Target, a DUF91 domain-containing protein or one domain of it: MMCEEMGFNAVKELSTIDGARIDLAILRENEKILAIEFENSYKWIKQRVLYNAIKVHRDGFSRLWIVYPFNNKPLRNSWVGSFIEELGVEVEVVHPKEVEEKVRNFLASLVGYDSKL

Starting design, an 89-residue minibinder: SSSSSSSSSSLAKAFKAKVEKAAKAFLKEKGDVSDEVMEELEELIKKLVKELPKILSPEALEDVRDEVLEKVMRPRMEKYRQKLFELLV

In silico complex, binder last:
């Protein structure tokens, strides 16, 4: 609903060219705008972030949000964050309570001053 | 025989269930999942894991912590995921 009103297409469980799945993908015409992945693996979160960054990069995304509830910061002080930056994917860790508002604000910023009539 | 007590794996599973029960009760009481609540949950689980019998290896104690955190949060993460799908899709 919200995505269509703003000119975006949201797809759940987007199949990648490598046969994996992206939890939620936001597209606009010919453009892959944002990939969103939900994760709650406390022990393996760094490996999960790395895997997801590679997965979405290979499918043409340059922006990834990892929705993650725990306070162990996988990108802070880690080689994983540096490697993903070199790969060319902008990765953010987003708290589950904040993701709805963050998506709304992000899409509005892409549409410009008046996101909708 | 002298080594017939519950195996490490079986003992860890029993204590994991106790820690899970406490973690689920904590989340039910809080109702909300703010950064502060998540910090409190992590501290609660860390304290409970420290109370487990020392016959468990450090790796087994960490596994209990990690598995409980993942398990108790999975339903809440799924609810957030579905809520986001309903908003966007």
């Amino acid at each position: 609903m919200m995505c269509e009103e703003m000119g975006f297409n949201a797809v759940k469980e987007l199949s990648t060219i490598d046969g994996a799945r992206i939890d939620l993908a936001i597209l606009r015409e010919n453009e892959k705008i944002l990939a969103i992945e939900f994760e709650n693996s406390y022990k393996w979160i760094k490996q999960r972030v790395l895997y997801n960054a590679i997965k979405v990069h290979r499918d043409g995304f340059s922006r990834l949000w990892i929705v993650y509830p725990f306070n162990n910061k996988p990108l802070r002080n880690s080689w994983v964050g540096s490697f993903i930056e070199e790969l060319g994917v902008e990765v953010e860790v987003v708290h589950p309570k904040e993701v709805e508002e963050k998506v709304r604000n992000f899409l509005a910023s892409l549409v410009g001053y008046d996101s909708k009539l | 025989s002298s080594s017939s007590s519950s195996s490490s794996s079986s003992l860890a599973k029993a204590f994991k269930a106790k820690v899970e029960k406490a973690a689920k009760a904590f989340l039910k009481e809080k109702g909300d999942v703010s950064d502060e609540v998540m910090e409190e949950l992590e501290e609660l689980i860390k304290k409970l894991v420290k109370e487990l019998p020392k016959i468990l290896s450090p790796e087994a104690l960490e596994d209990v912590r990690d598995e409980v955190l993942e398990k108790v949060m999975r339903p809440r993460m799924e609810k957030y995921r579905q809520k986001l799908f309903e908003l966007l899709v």

The site runs from the target's N-terminus across a hydrophobic strand surface (L24, F38, V67) to loops bearing Y42, K43 and F70. A helix carrying P96, K97 and E100 lies alongside. The binder meets it mainly with helix 3, helped by helix 2. Nothing here is measured: every structure and effect is a prediction. Swaps always refer to the binder.

## Positions 33 and 66

A basic question first: what do V33->T and D66->E do to affinity? They are predicted to reduce it. Loop position 33 only grazes the target's K97 either way, and E66, in helix 3, rests against the target's Y42 and K43 as the aspartate does. The contacts do not explain the decline.

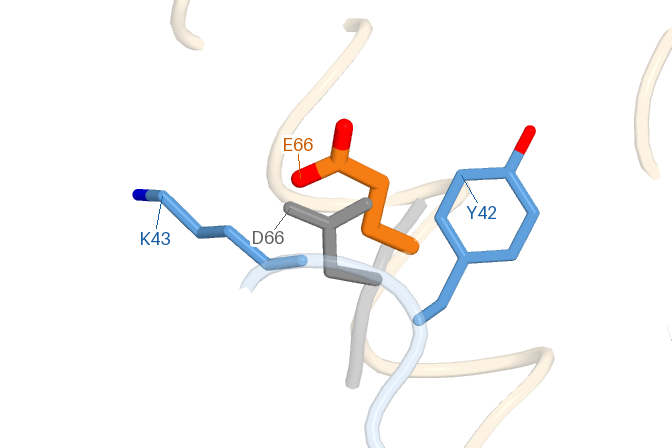
D66->E beside the target's Y42 and K43, with the old side chain gray, the new one orange and the target blue. Throughout, dashed lines are the polar contacts of just the one model drawn; only those that persist from model to model count as bonds in the text.

## Positions 32, 69 and 80

Does the variant with D32->R, L69->F and Y80->M bind less well than the running best? Yes, far less well in the model. R32 gives up a salt bridge and offers the target's K97 a like charge instead. In helix 3, M80 keeps the target's P96 but loses K97, while F69 retains the leucine's partners. Losing hold of K97 may be the main cost.

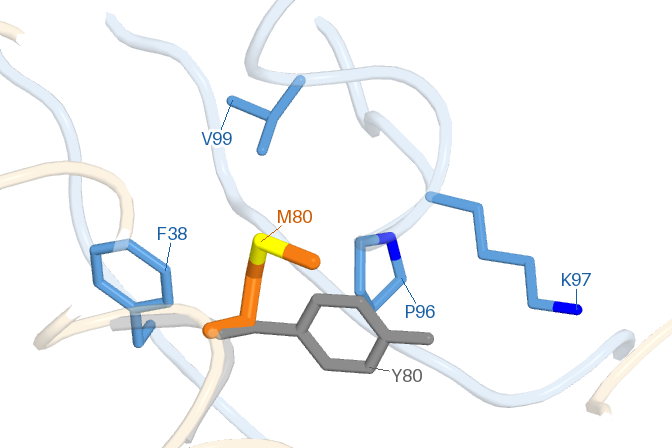
Y80->M with the target's F38, P96, K97 and V99.

## Positions 65 and 88

Weaker or stronger: the binder with R65->L and L88->G? Much weaker, by prediction, and the model cannot place it reliably. R65 only skims the target's Y42, but L88, at the end of helix 3, nestles against the target's M2, C3 and V103. Glycine has no side chain to fill that space and loosens helices, making it the likelier cause.

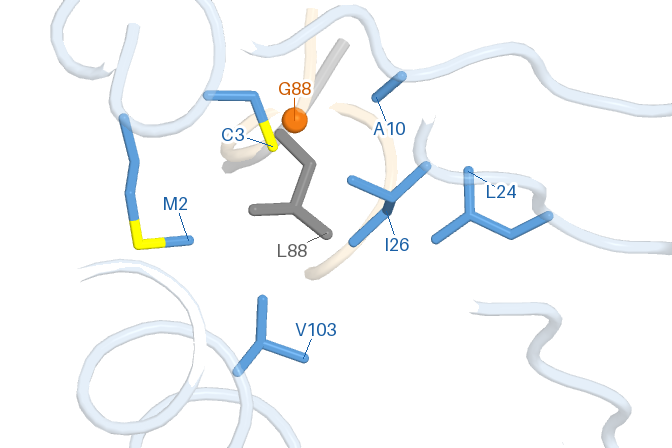
L88->G among the target's M2, C3, A10, L24 and V103.

## Positions 80 and 87

How would you describe the impact of Y80->R and L87->I on binding? Positive, the model suggests, and both carry forward. In helix 3, R80 lies along the target's P96 and K97, as the tyrosine does. I87 preserves the contacts with the target's M2 and E100, including the backbone hydrogen bond to M2. Elsewhere, the binder's K46 gains a hydrogen bond to the target's Y42, but neither swap clearly explains the gain.

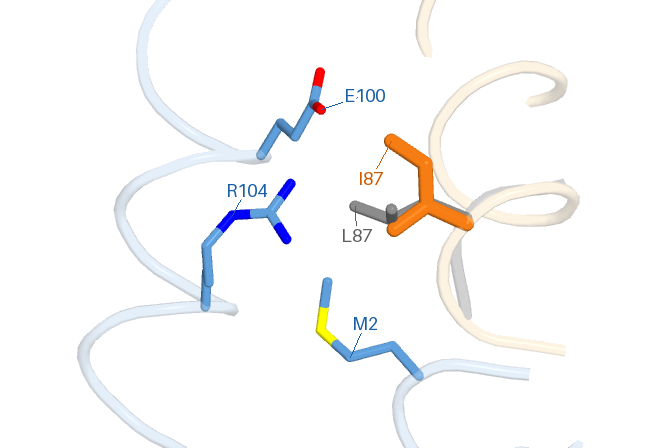
L87->I near the target's M2, E100 and R104.

## Positions 81 and 87

What is the binding outcome of R81->L with I87->L? Severely impaired binding is predicted. Leucine at 81 still touches the target's F38 but cannot form arginine's salt bridges to the target's E13 and D23. L87 loses the backbone bond to the target's M2, although the starting design makes it with the same residue. The missing charge seems the larger problem.

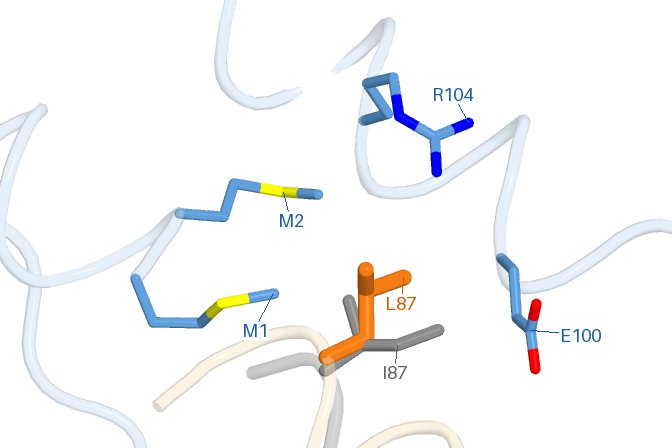
I87->L near the target's M1, M2, E100 and R104.

## Positions 46, 63 and 85

Should I expect K46->R, D63->S and F85->M to leave binding intact, or change it? Expect a large change for the worse. R46, in helix 2, keeps a hydrogen bond to the target's Y42 but no longer leans on it. Neutral S63 forfeits the salt bridge to the target's K43. M85 still meets the target's K12 and L24, though a flexible chain may cover them less well than a ring.

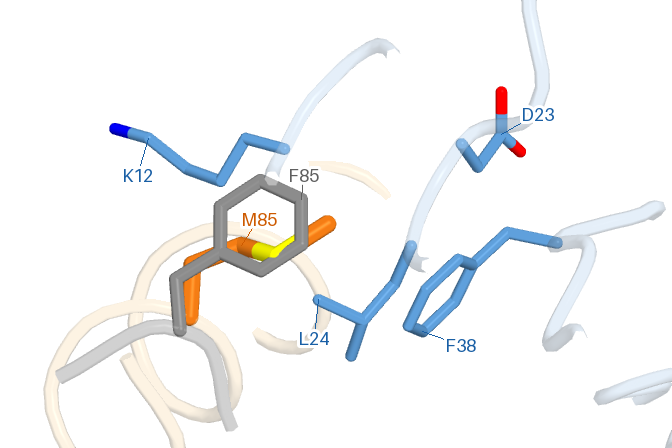
F85->M with the target's K12, D23, L24 and F38.

## Positions 43, 66 and 81

What do E43->K, D66->A and R81->K do to affinity? They lower it in the model. The binder's position 43, in helix 2, loses its hydrogen bond to the target's N71, and A66 loses those to the backbone of the target's Y42 and K43. K81 pairs with the target's D23 but not E13, perhaps because lysine lacks arginine's broad, forked tip.

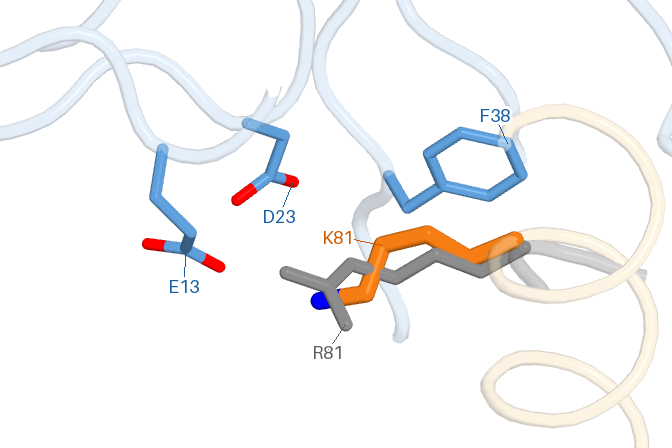
R81->K facing the target's E13, D23 and F38.

## Positions 35 and 85

Does the D35->M, F85->L variant bind less well than the running best? Yes, according to the prediction. Position 35, in helix 2, shifts from the target's K97 to H95, removing an acid from beside the lysine. L85 retains the target's K12 and L24 but offers less surface than a ring. Either could contribute.

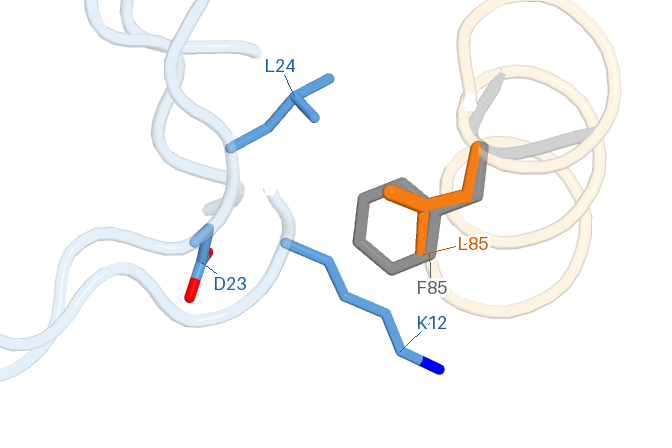
F85->L against the target's K12, D23 and L24.

## Positions 62 and 69

Weaker or stronger: the binder with E62->Q and L69->K? Far weaker as computed, with no dependable binding position. In the running best, E62 touches the target's K43, and L69 lies against the target's Y42 and F70. The swaps remove a complementary charge and put a charged group beside two aromatic rings, where shedding water is probably costly.

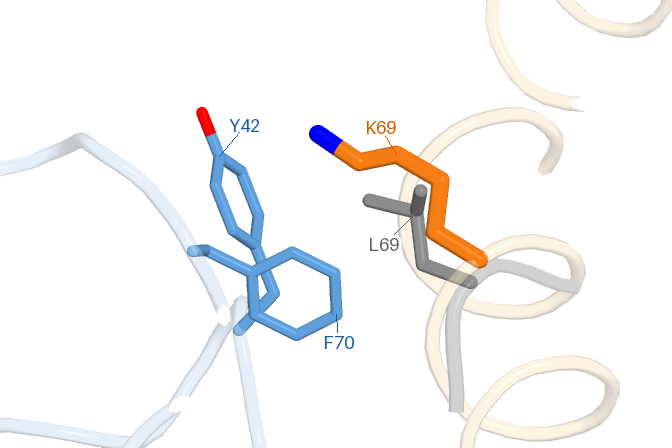
L69->K by the target's Y42 and F70.

## Positions 84 and 85

How would you describe the impact of L84->A and F85->Y? Favorable in the model, so both join the running best. A84 gives up the target's L24 and V99, keeps F38 and gains a backbone hydrogen bond to E100. Y85 retains the ring contacts and adds a hydrogen bond to the backbone of the target's D23. The hydroxyl may help, and alanine may let helix 3 settle closer, but their shares are unknown.

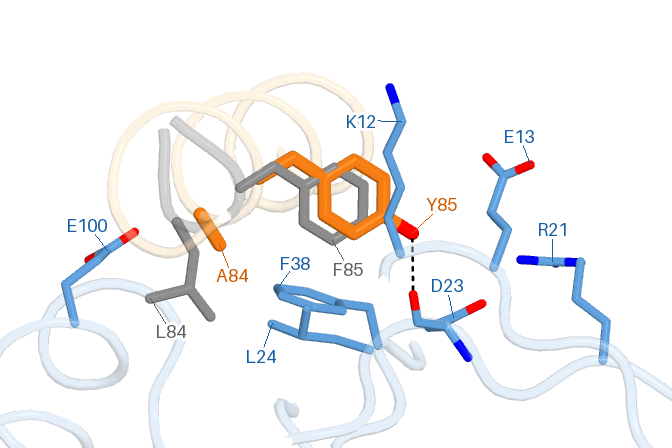
F85->Y and L84->A with the target's K12, D23, L24, F38 and E100.

## Positions 66 and 81

Characterise the binding outcome of D66->A with R81->K. Predicted binding is greatly impaired. A66 hardly reaches the target's Y42 and K43. K81 touches the target's D23 and F38 without a salt bridge, and escaping the like charge of the target's R21 does not rescue it. The binder's E42 also loses its fit against the target's F70 and N71. The cause remains unclear.

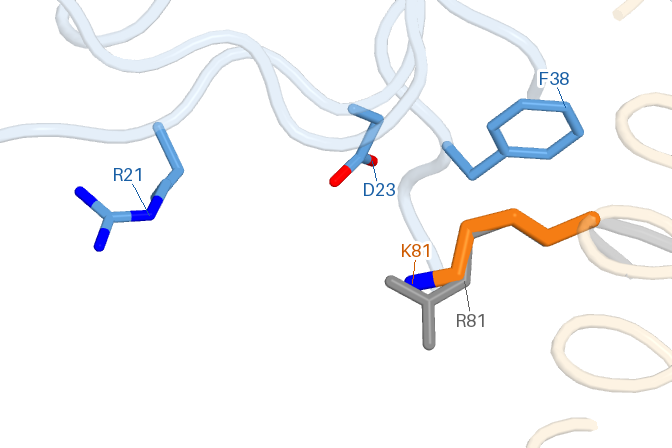
R81->K near the target's R21, D23 and F38.

## Positions 42 and 77

Should I expect E42->A and M77->L to preserve binding, or change it? Expect a change for the worse. A42, in helix 2, loses the target's F70 and N71, including a hydrogen bond to the N71 backbone. L77, in helix 3, keeps the target's F38 and P96 but misses V67 and P69. Methionine's longer, unbranched chain seems to suit this hydrophobic hollow.

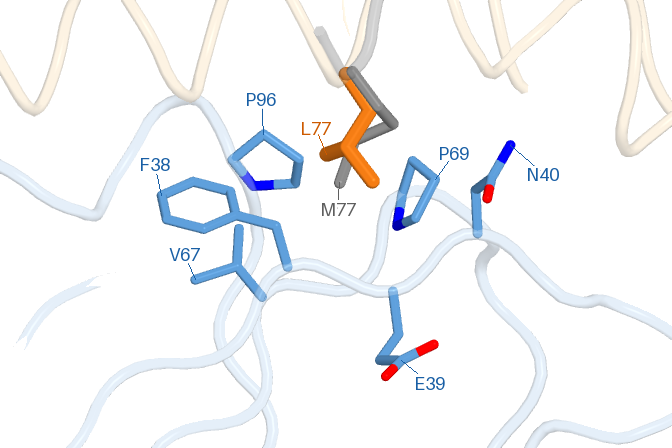
M77->L among the target's F38, E39, N40, V67, P69 and P96.

## Positions 35 and 85 again

What happens to affinity with D35->P and Y85->M? It is predicted to fall. P35 leaves the target's K97 for H95 and N71, and the binder's E42 slips off the target's F70. M85 keeps the tyrosine's neighbors but loses the hydrogen bond to the target's D23 backbone, consistent with a useful role for the hydroxyl.

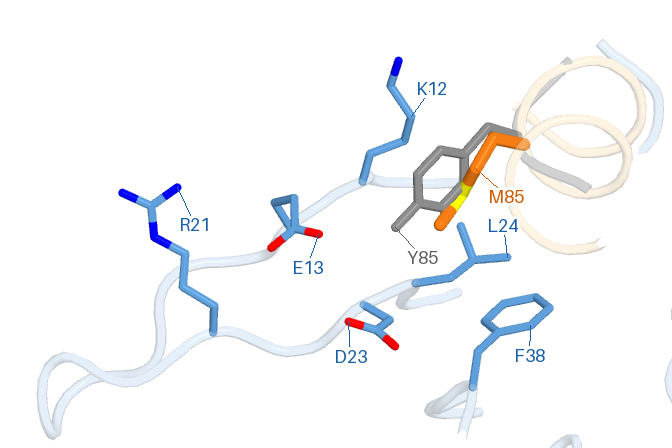
Y85->M with the target's K12, D23, L24 and F38.

## Positions 35, 66 and 76

Does the variant with D35->P, D66->A and R76->Y bind less well than the running best? Yes, in the model. P35 again trades the target's K97 for H95, and A66 keeps the target's Y42 but loses K43. Y76, in helix 3, reaches the target's P96, where arginine has no lasting contact. That addition apparently falls short of offsetting the losses.

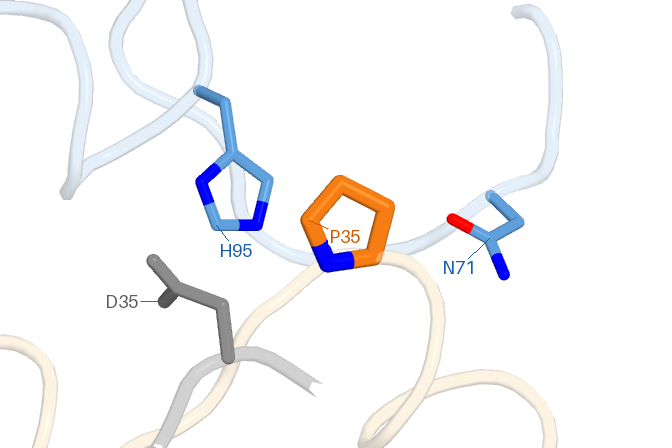
D35->P near the target's N71 and H95, with the old binder laid onto the new pose.

## Positions 42, 63 and 70

Weaker or stronger: the binder with E42->L, D63->L and E70->P? Much weaker, the prediction says. L42 only brushes the target's N71, and L63 abandons the salt bridge to the target's K43. P70 loses hydrogen bonds to the target's S41 and the Y42 backbone, and may kink helix 3. Together they strip polar partners from the target's loops.

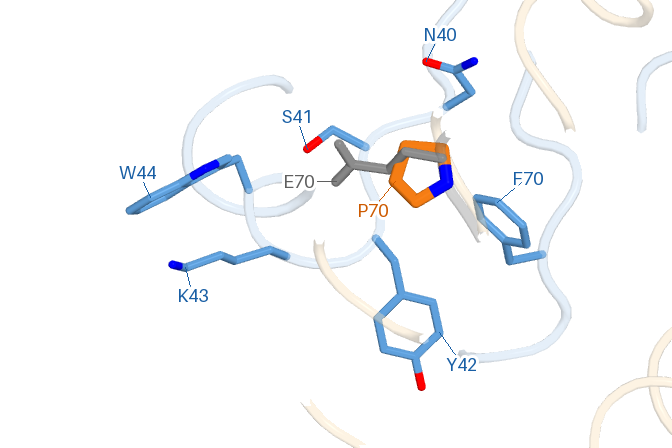
E70->P along the target's N40, S41, Y42 and K43.

## Positions 42 and 70

How would you describe the impact of E42->L with E70->H? Strongly negative, as modelled. L42 meets the target's Y42 and F70 but has no bond to N71. H70 keeps the backbone bond to the target's N40 and loses those to S41 and Y42. With no proline involved, this suggests that one or both glutamates matter in themselves, plausibly as hydrogen-bond acceptors.

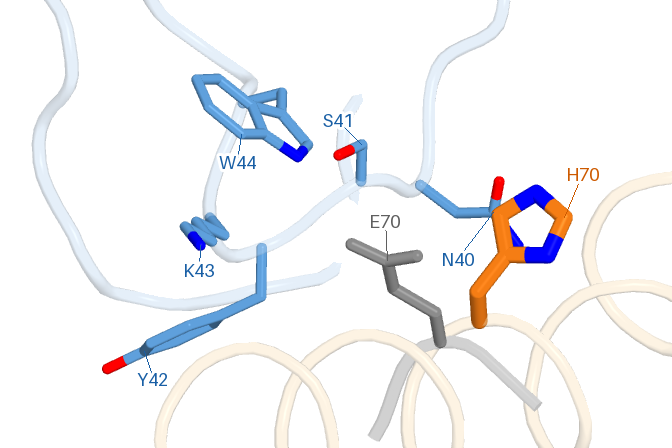
E70->H along the target's N40, S41, Y42 and K43.

## Positions 46, 80 and 87

What binding outcome follows from K46->M, R80->L and I87->N? Heavily impaired binding, by prediction. M46 leaves the target's Y42, and the shorter L80 reaches the target's P96 but not K97. N87 gains a hydrogen bond to the target's E100 while losing the backbone bond to M2. An exposed polar bond competes with water, so it may be poor compensation.

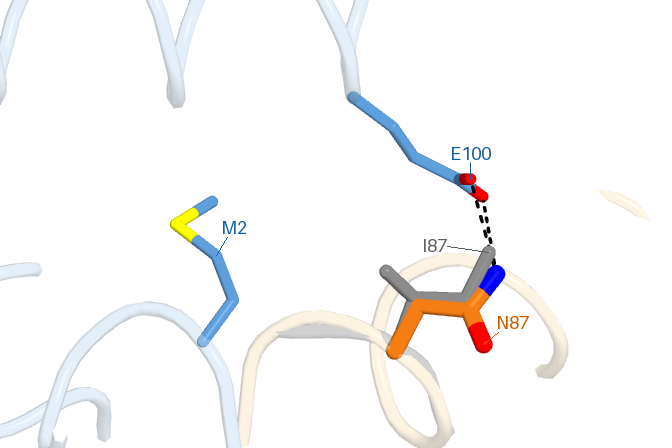
I87->N beside the target's M2 and E100.

## Positions 35 and 66

Should I expect D35->P and D66->A to leave binding intact? No, expect it to worsen sharply. P35 moves from the target's K97 to H95 and may disturb helix 2, while A66 loses the target's K43. The same pair fares less badly alongside R76->Y, which suggests that the tyrosine's contact with the target's P96 helps in that setting.

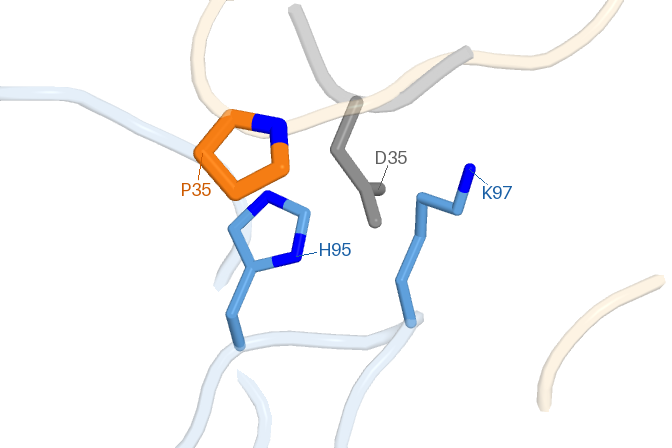
D35->P near the target's H95 and K97, with the old binder laid onto the new pose.

## Positions 3, 66 and 73

What do S3->A, D66->A and M73->F do to affinity? They are predicted to raise it, and all carry forward. Position 3 stays clear of the target, and A66 here keeps both the target's Y42 and K43. F73, in helix 3, meets the target's P69 and F70 as methionine does, but a rigid ring may fit proline and phenylalanine more snugly. It is a plausible source of the gain, though not tested alone. The result also shows that D66->A can be tolerated.

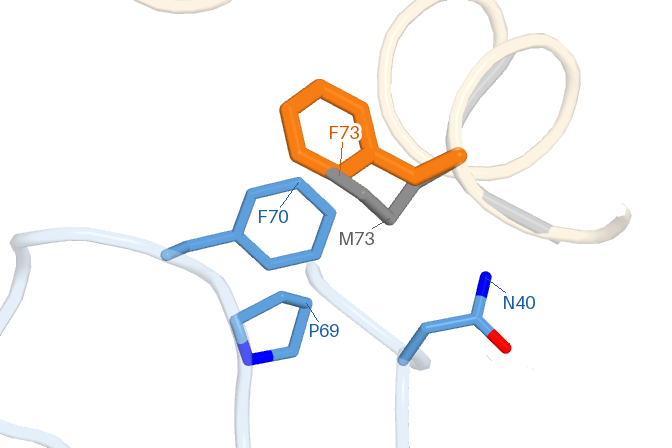
M73->F with the target's N40, P69 and F70.

## What this target wants

The last candidate is the best overall, with a confidently modelled interface and far better predicted binding than the start. It carries S3->A, D66->A, M73->F, Y80->R, L84->A, F85->Y and L87->I.

Final design: SSASSSSSSSLAKAFKAKVEKAAKAFLKEKGDVSDEVMEELEELIKKLVKELPKILSPEALEDVRAEVLEKVFRPRMEKRRQKAYEILV

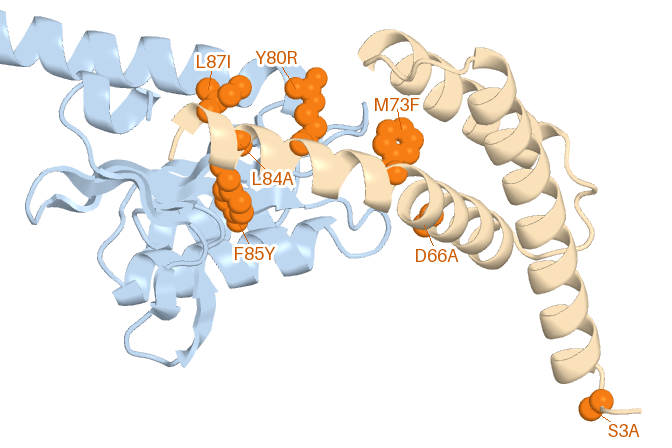
The final complex, with the target pale blue, the binder pale orange and side chains that differ from the start as orange spheres.

Since swaps come in groups, single-position preferences are inferences. The predictions favor a hydrophobic stripe along helix 3: L69 and F73 against the target's F70, flexible M77 in the hollow by F38 and V67, and I87 and L88 near the target's N-terminus. They also favor a small residue at 84 paired with tyrosine at 85, whose ring covers the target's L24 and whose hydroxyl can bond to the D23 backbone.

Around that stripe, they favor long arginines at 80, along the target's P96 and K97, and at 81, near its E13 and D23. Acids suit the loops: the binder's E42 for the target's N71, D63 for its K43, and E70 for the backbone of its Y42 and K43.

The predictions disfavor designs that remove those acids, shorten 80 or 81, or lose the ring at 85. They also argue against proline at 35 or 70, a charge at 69 and glycine at 88.